# Editing a nanobody against a response regulator

The target is a response regulator from a Gammaproteobacteria bacterium.

Target sequence: MTVAAGDTKSVLIVDDDASLRQMLCWAFEDKGYYTWGAGDSASAIDAVRGLSFSFALIDYHLPDGDGLTLMQLLKSHAPRLRLVLMSGDPSTVAAALGGRNAAVTFFEKPVPVLKIDRLFLGKTQA

Starting nanobody, numbered sequentially rather than by an antibody scheme: QVQLVESGGGLVQAGGSLRLSCAASGFTSSRREDHWYRQAPGKEREWVAAITGAGNSTHYADSVKGRFTISRDNAKNTVYLQMNSLKPEDTAVYYCNVRAWLSRRRPGNYWGQGTQVTVSS

Every structure here, and every gain, loss or tie in binding, is computed rather than measured.

## Histidine 59 to glutamine

Would changing the binder's histidine 59 to glutamine make it bind less well than the starting design? Yes, it is predicted to bind less well. Neither version settles into a reliable position on the target, so no contacts explain the effect of this CDR2 edit. The starting design remains the current lead.

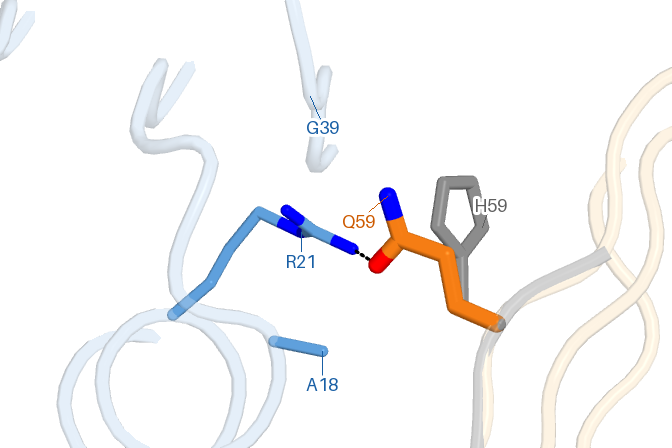
Histidine 59 to glutamine, overlaid near target Ala18, Arg21 and Gly39, with the old side chain gray, the new one orange and target residues blue. Dashes in these pictures mark polar contacts in a single prediction; only those that persist from model to model count as bonds in the text.

## Serine 30 to arginine

Does the serine 30 to arginine mutant show enhanced affinity over the current lead? No, its computed affinity is diminished. The edit puts a long, positive side chain into CDR1, but the binder's placement stays uncertain, and so does the cause.

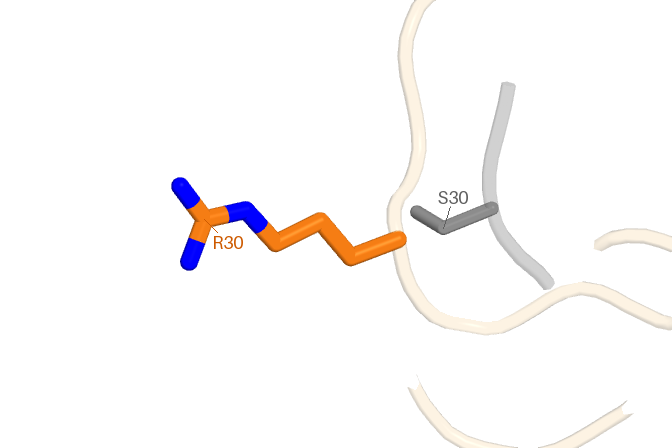
Serine 30 to arginine, with no target residue close enough to draw.

## Tryptophan 101 to isoleucine

Might changing tryptophan 101 to isoleucine make this a weaker binder? Yes, the prediction is a weaker binder. CDR3 trades a broad aromatic ring for a smaller, branched side chain, though without a trustworthy complex the loss cannot be traced to a contact.

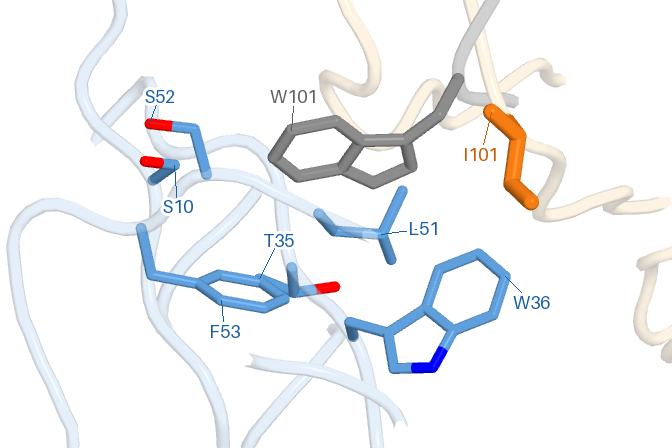
Tryptophan 101 to isoleucine beside target Thr35, Trp36, Leu51 and Phe53.

## Arginine 31 to tryptophan

Would the arginine 31 to tryptophan mutant bind less well than the current lead? No, it is predicted to bind far better. The binder now takes a well-defined position, with Trp31 of CDR1 resting against target Trp36, Asp46, Ala47, Gly50 and Leu51. This largely nonpolar patch, where a strand meets a helix, probably suits a flat ring better than a flexible, charged chain. The mutant becomes the current lead.

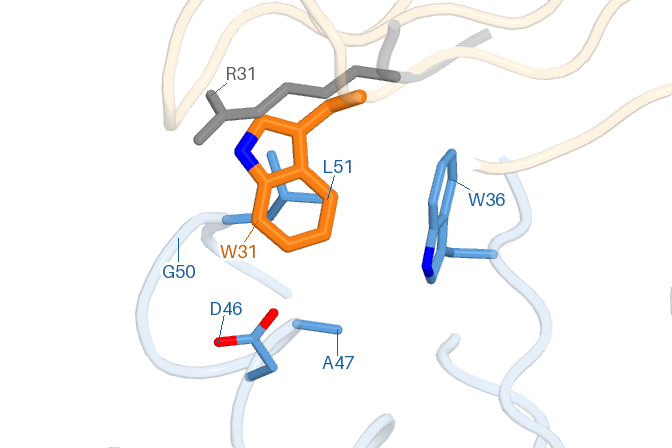
Arginine 31 to tryptophan among target Trp36, Asp46, Ala47, Gly50 and Leu51.

## Histidine 59 to glutamine, alongside Trp31

With Trp31 in place, does histidine 59 to glutamine enhance affinity? Yes, modelled affinity is enhanced, and the edit is carried forward. His59 only grazes target Ala18, whereas Gln59 lies against it and hydrogen-bonds to its backbone. Binder Arg99 also gains a hydrogen bond to target Thr35 while losing its packing against Glu29.

The same edit hurts the starting design, which suggests that glutamine helps only once the binder is seated with a partner in reach.

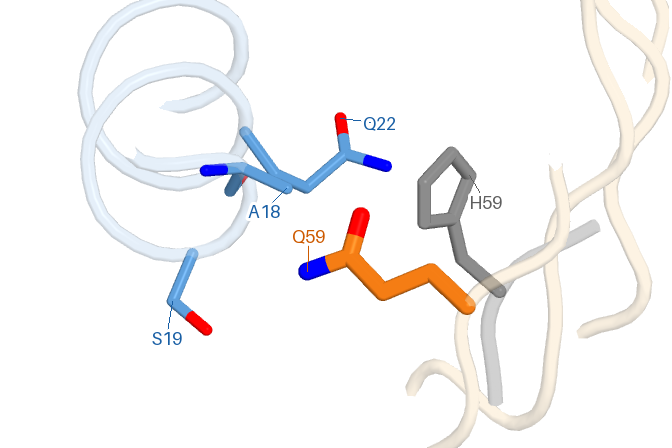
Histidine 59 to glutamine near target Ala18, Ser19 and Gln22.

## Tryptophan 101 to isoleucine and asparagine 109 to tyrosine

Might tryptophan 101 to isoleucine, together with asparagine 109 to tyrosine, weaken the binder? Yes, it is predicted to be far weaker, and it loses its defined placement. In the current lead, Trp101 lies against target Tyr34, Thr35, Trp36, Leu51 and Phe53, while Asn109 just brushes target Glu29 and Tyr34. Isoleucine probably cannot cover that broad surface. This fits its earlier result, although Tyr109 may share the blame.

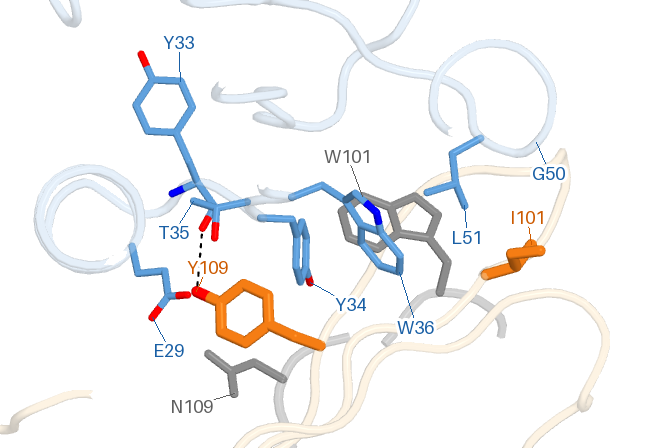
Tryptophan 101 to isoleucine and asparagine 109 to tyrosine, with target Glu29, Tyr34, Trp36 and Leu51.

## Serine 103 to tyrosine

Would the serine 103 to tyrosine mutant bind less well than the current lead? Yes, it is expected to bind far less well. Ser103 in CDR3 lightly touches target Leu51, but Tyr103 finds no lasting contact and the binder shifts. Binder Tyr37 swaps its hydrogen bond to target Trp26 for packing, and binder Trp47 and Trp101 lose their packing against target Trp26 and Tyr34, respectively. The ring may be too bulky for the original arrangement.

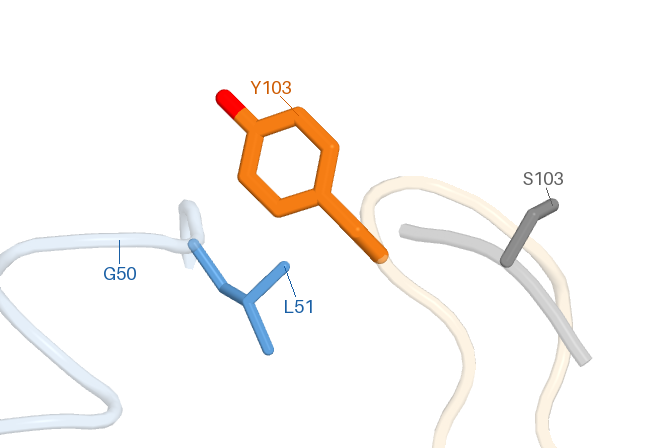
Serine 103 to tyrosine, overlaid near target Gly50 and Leu51.

## Arginine 32 to serine

Does changing arginine 32 to serine enhance affinity? No, predicted affinity is comparable, and the current lead stays. Either side chain at this CDR1 position only skims target Trp36, so arginine's charge seems to add little. Binder Trp101 exchanges packing against target Tyr34 and Thr35 for Ser10 and Ser52.

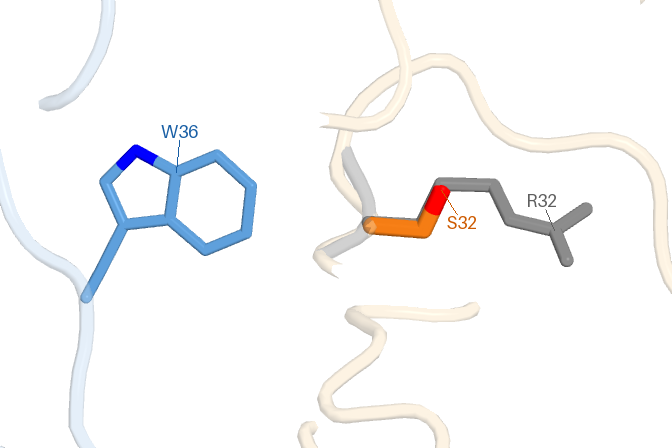
Arginine 32 to serine beside target Trp36.

## Tryptophan 31 to phenylalanine and arginine 99 to lysine

Is the binder weaker with tryptophan 31 to phenylalanine and arginine 99 to lysine? It is predicted to be about equivalent, and neither edit is kept. Phe31 covers the same target patch as Trp31. In CDR3, Lys99 preserves the salt bridge to target Glu29 and the hydrogen bond to Thr35. Retaining an aromatic ring and a positive charge appears sufficient in this pairing.

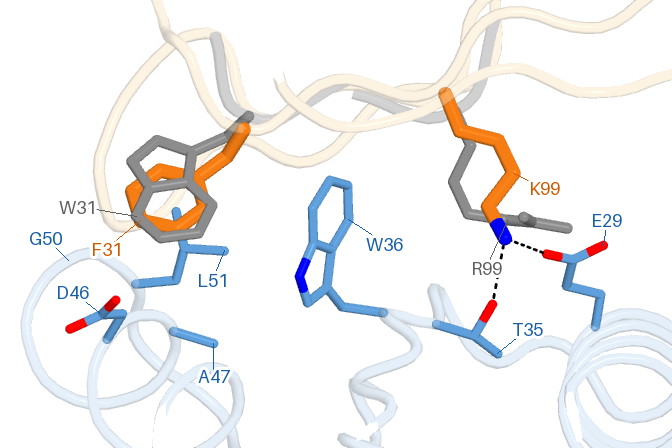
Tryptophan 31 to phenylalanine and arginine 99 to lysine, with target Glu29, Thr35, Trp36 and Leu51.

## Asparagine 109 to lysine

Would the asparagine 109 to lysine mutant bind less well than the current lead? No, it is computed to bind about as well, and the lead is unchanged. Lys109 turns a glancing contact with target Glu29 into close packing and a salt bridge. The cost of pulling water away from the charges may cancel the benefit, especially as binder Arg99 already pairs with that glutamate.

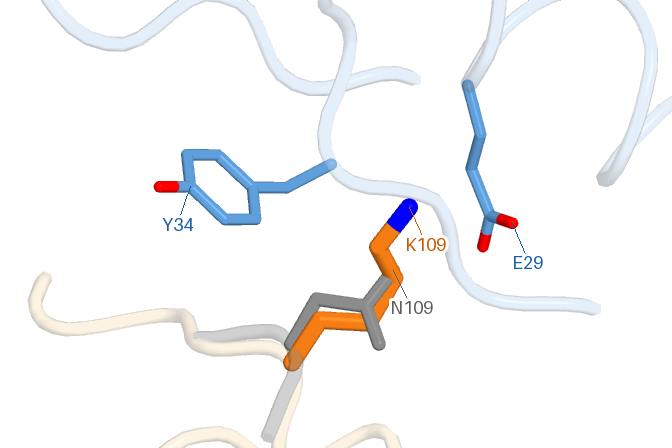
Asparagine 109 to lysine near target Glu29 and Tyr34.

## Tryptophan 31 to phenylalanine and alanine 54 to proline

Does combining tryptophan 31 to phenylalanine with alanine 54 to proline enhance affinity? No, modelled affinity is diminished. Phe31 keeps the same neighbours, and position 54 in CDR2 has no stable target contact before or after. Binder Glu33 and Trp101 gain packing against target Trp36 and Ser10, respectively. However, binder Arg99 loses its hydrogen bond to target Thr35, and Trp101 its packing against target Tyr34 and Thr35.

Since Phe31 is tolerated alongside Lys99, proline's rigid backbone is the likelier cause, but neither edit is tested alone.

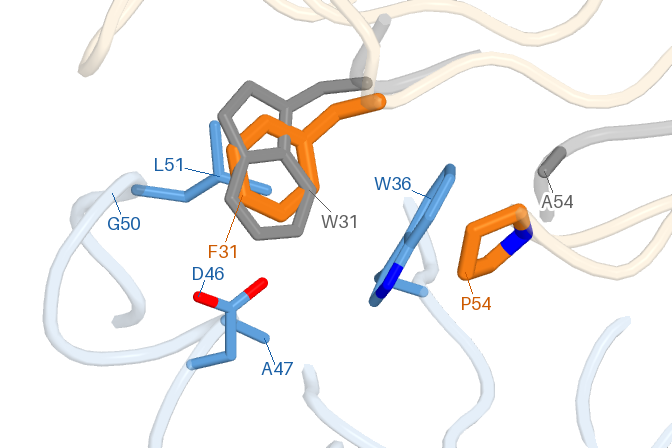
Tryptophan 31 to phenylalanine and alanine 54 to proline, with target Trp36, Asp46, Ala47, Gly50 and Leu51.

## Threonine 52 to asparagine and glycine 108 to leucine

Might threonine 52 to asparagine plus glycine 108 to leucine make a weaker binder? No, the prediction is in fact a stronger one, and both edits join the current lead. Position 52 in CDR2 makes no persistent target contact in either form, and Leu108 in CDR3 grazes target Tyr34 just as glycine does.

The contacts change elsewhere. Binder Glu33 and His35 gain hydrogen bonds to target Gln22, and Glu33 settles against target Trp36. Meanwhile, target Gly50 loses packing from binder Trp31, and target Trp26 loses a hydrogen bond from binder Tyr37 and packing from Trp47. The benefit may come from reshaped loops, and it cannot be assigned to either edit.

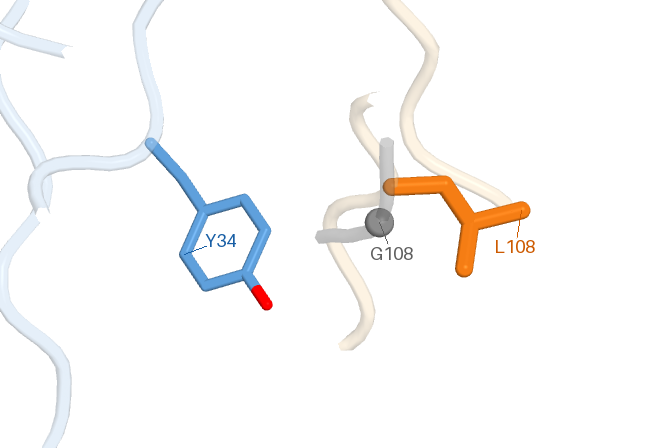
Glycine 108 to leucine beside target Tyr34.

## Arginine 32 to phenylalanine and alanine 50 to phenylalanine

Would a mutant with arginine 32 to phenylalanine and alanine 50 to phenylalanine bind less well? Yes, it is predicted to bind far less well, with no dependable placement. In the current lead, Arg32 skims target Trp36, and Ala50 of CDR2 skims target Gln22. A ring at position 50 could crowd the hydrogen bonds around that glutamine, though either edit could be responsible.

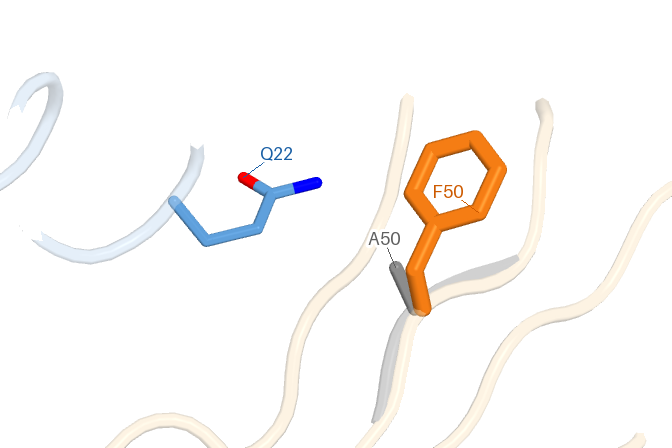
Alanine 50 to phenylalanine, overlaid near target Gln22.

## Proline 107 to leucine

Does the proline 107 to leucine mutant show enhanced affinity over the current lead? No, computed affinity is greatly diminished, and the binder's position becomes uncertain. Pro107 rests against target Tyr34. Its ring probably also braces CDR3, which leucine, though hydrophobic, cannot do in the same way.

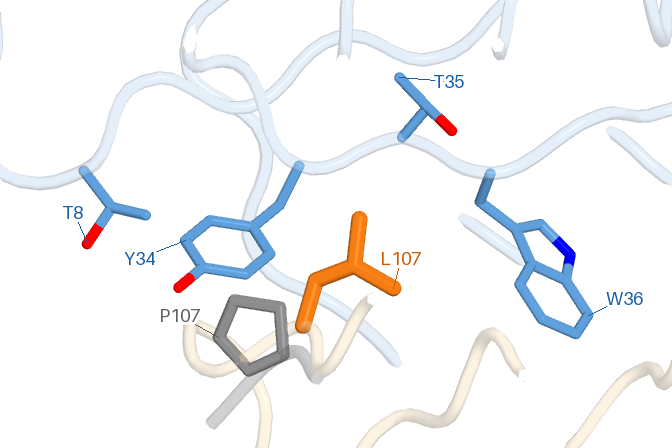
Proline 107 to leucine, overlaid near target Thr8, Tyr34, Thr35 and Trp36.

## Arginine 99 to threonine

Might changing arginine 99 to threonine weaken the binder? Yes, it is predicted to be far weaker, and no reliable complex emerges. Arg99 forms a salt bridge with target Glu29, hydrogen-bonds to Gln22 and Thr35, and lies against Cys25, Thr35 and Trp36. Threonine is short and uncharged. Together with the earlier tolerance of lysine, this suggests a need for reach and positive charge.

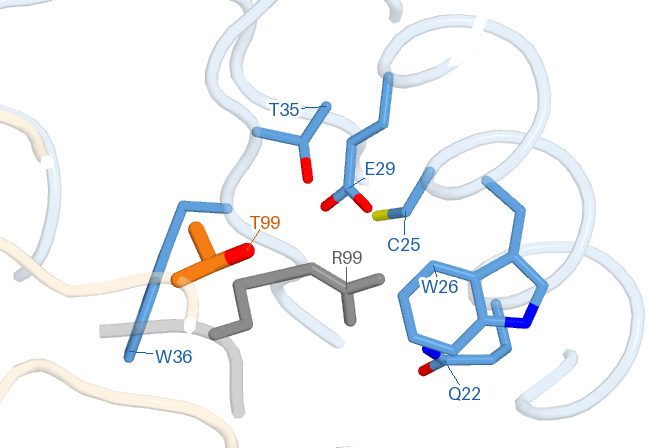
Arginine 99 to threonine among target Gln22, Cys25, Glu29, Thr35 and Trp36.

## Arginine 32 to glycine

Would the arginine 32 to glycine mutant bind less well than the current lead? Yes, it is expected to bind less well. The faint contact with target Trp36 persists, but binder His35 loses its hydrogen bond to target Gln22. Since serine is tolerated here in an earlier lead, glycine's flexibility is a likelier cause than the missing charge.

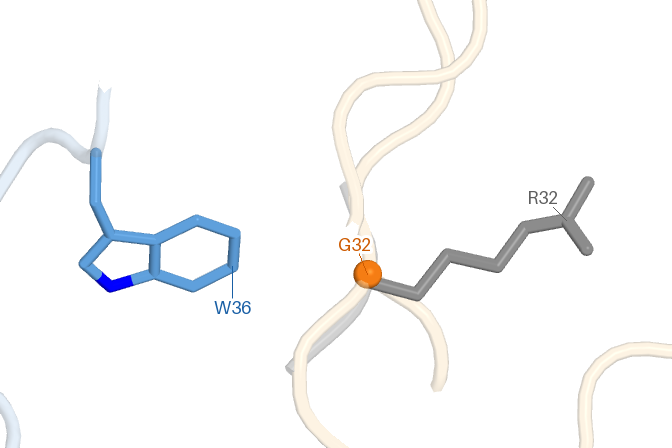
Arginine 32 to glycine beside target Trp36.

## What this target wants from a binder

The best design combines arginine 31 to tryptophan, threonine 52 to asparagine, histidine 59 to glutamine and glycine 108 to leucine. It is predicted to bind far better than the start, through a confidently modelled interface.

Final sequence: QVQLVESGGGLVQAGGSLRLSCAASGFTSSWREDHWYRQAPGKEREWVAAINGAGNSTQYADSVKGRFTISRDNAKNTVYLQMNSLKPEDTAVYYCNVRAWLSRRRPLNYWGQGTQVTVSS

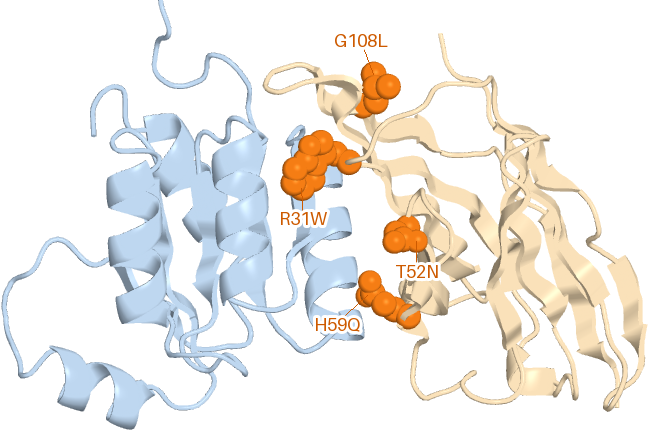
The final complex, with the target pale blue, the binder pale orange and side chains that differ from the start as orange spheres.

The predictions favor aromatic cover for target Trp36 and Leu51, supplied by binder Trp101 and by tryptophan, or possibly phenylalanine, at position 31. They also favor a long, positive side chain at binder position 99 to reach target Glu29 and Thr35, and proline at 107 against target Tyr34.

Polar partners suit target Gln22, which in the final model hydrogen-bonds with binder Glu33, His35, Gln59 and Arg99. Framework Tyr37, Arg45, Trp47 and Trp111 line the target helix running through Ala18 and Trp26, while binder Arg104 hydrogen-bonds to the backbone of target Arg49, Gly50 and Ser52. Binder Asn52 and Leu108 are supported only as a pair.

The predictions argue against shortening the binder's side chains at 99 or 101, and against tyrosine at 103, leucine at 107, glycine at 32 and paired phenylalanines at 32 and 50. Proline at 54 is suspect, and an extra salt bridge from position 109 brings no clear computed gain.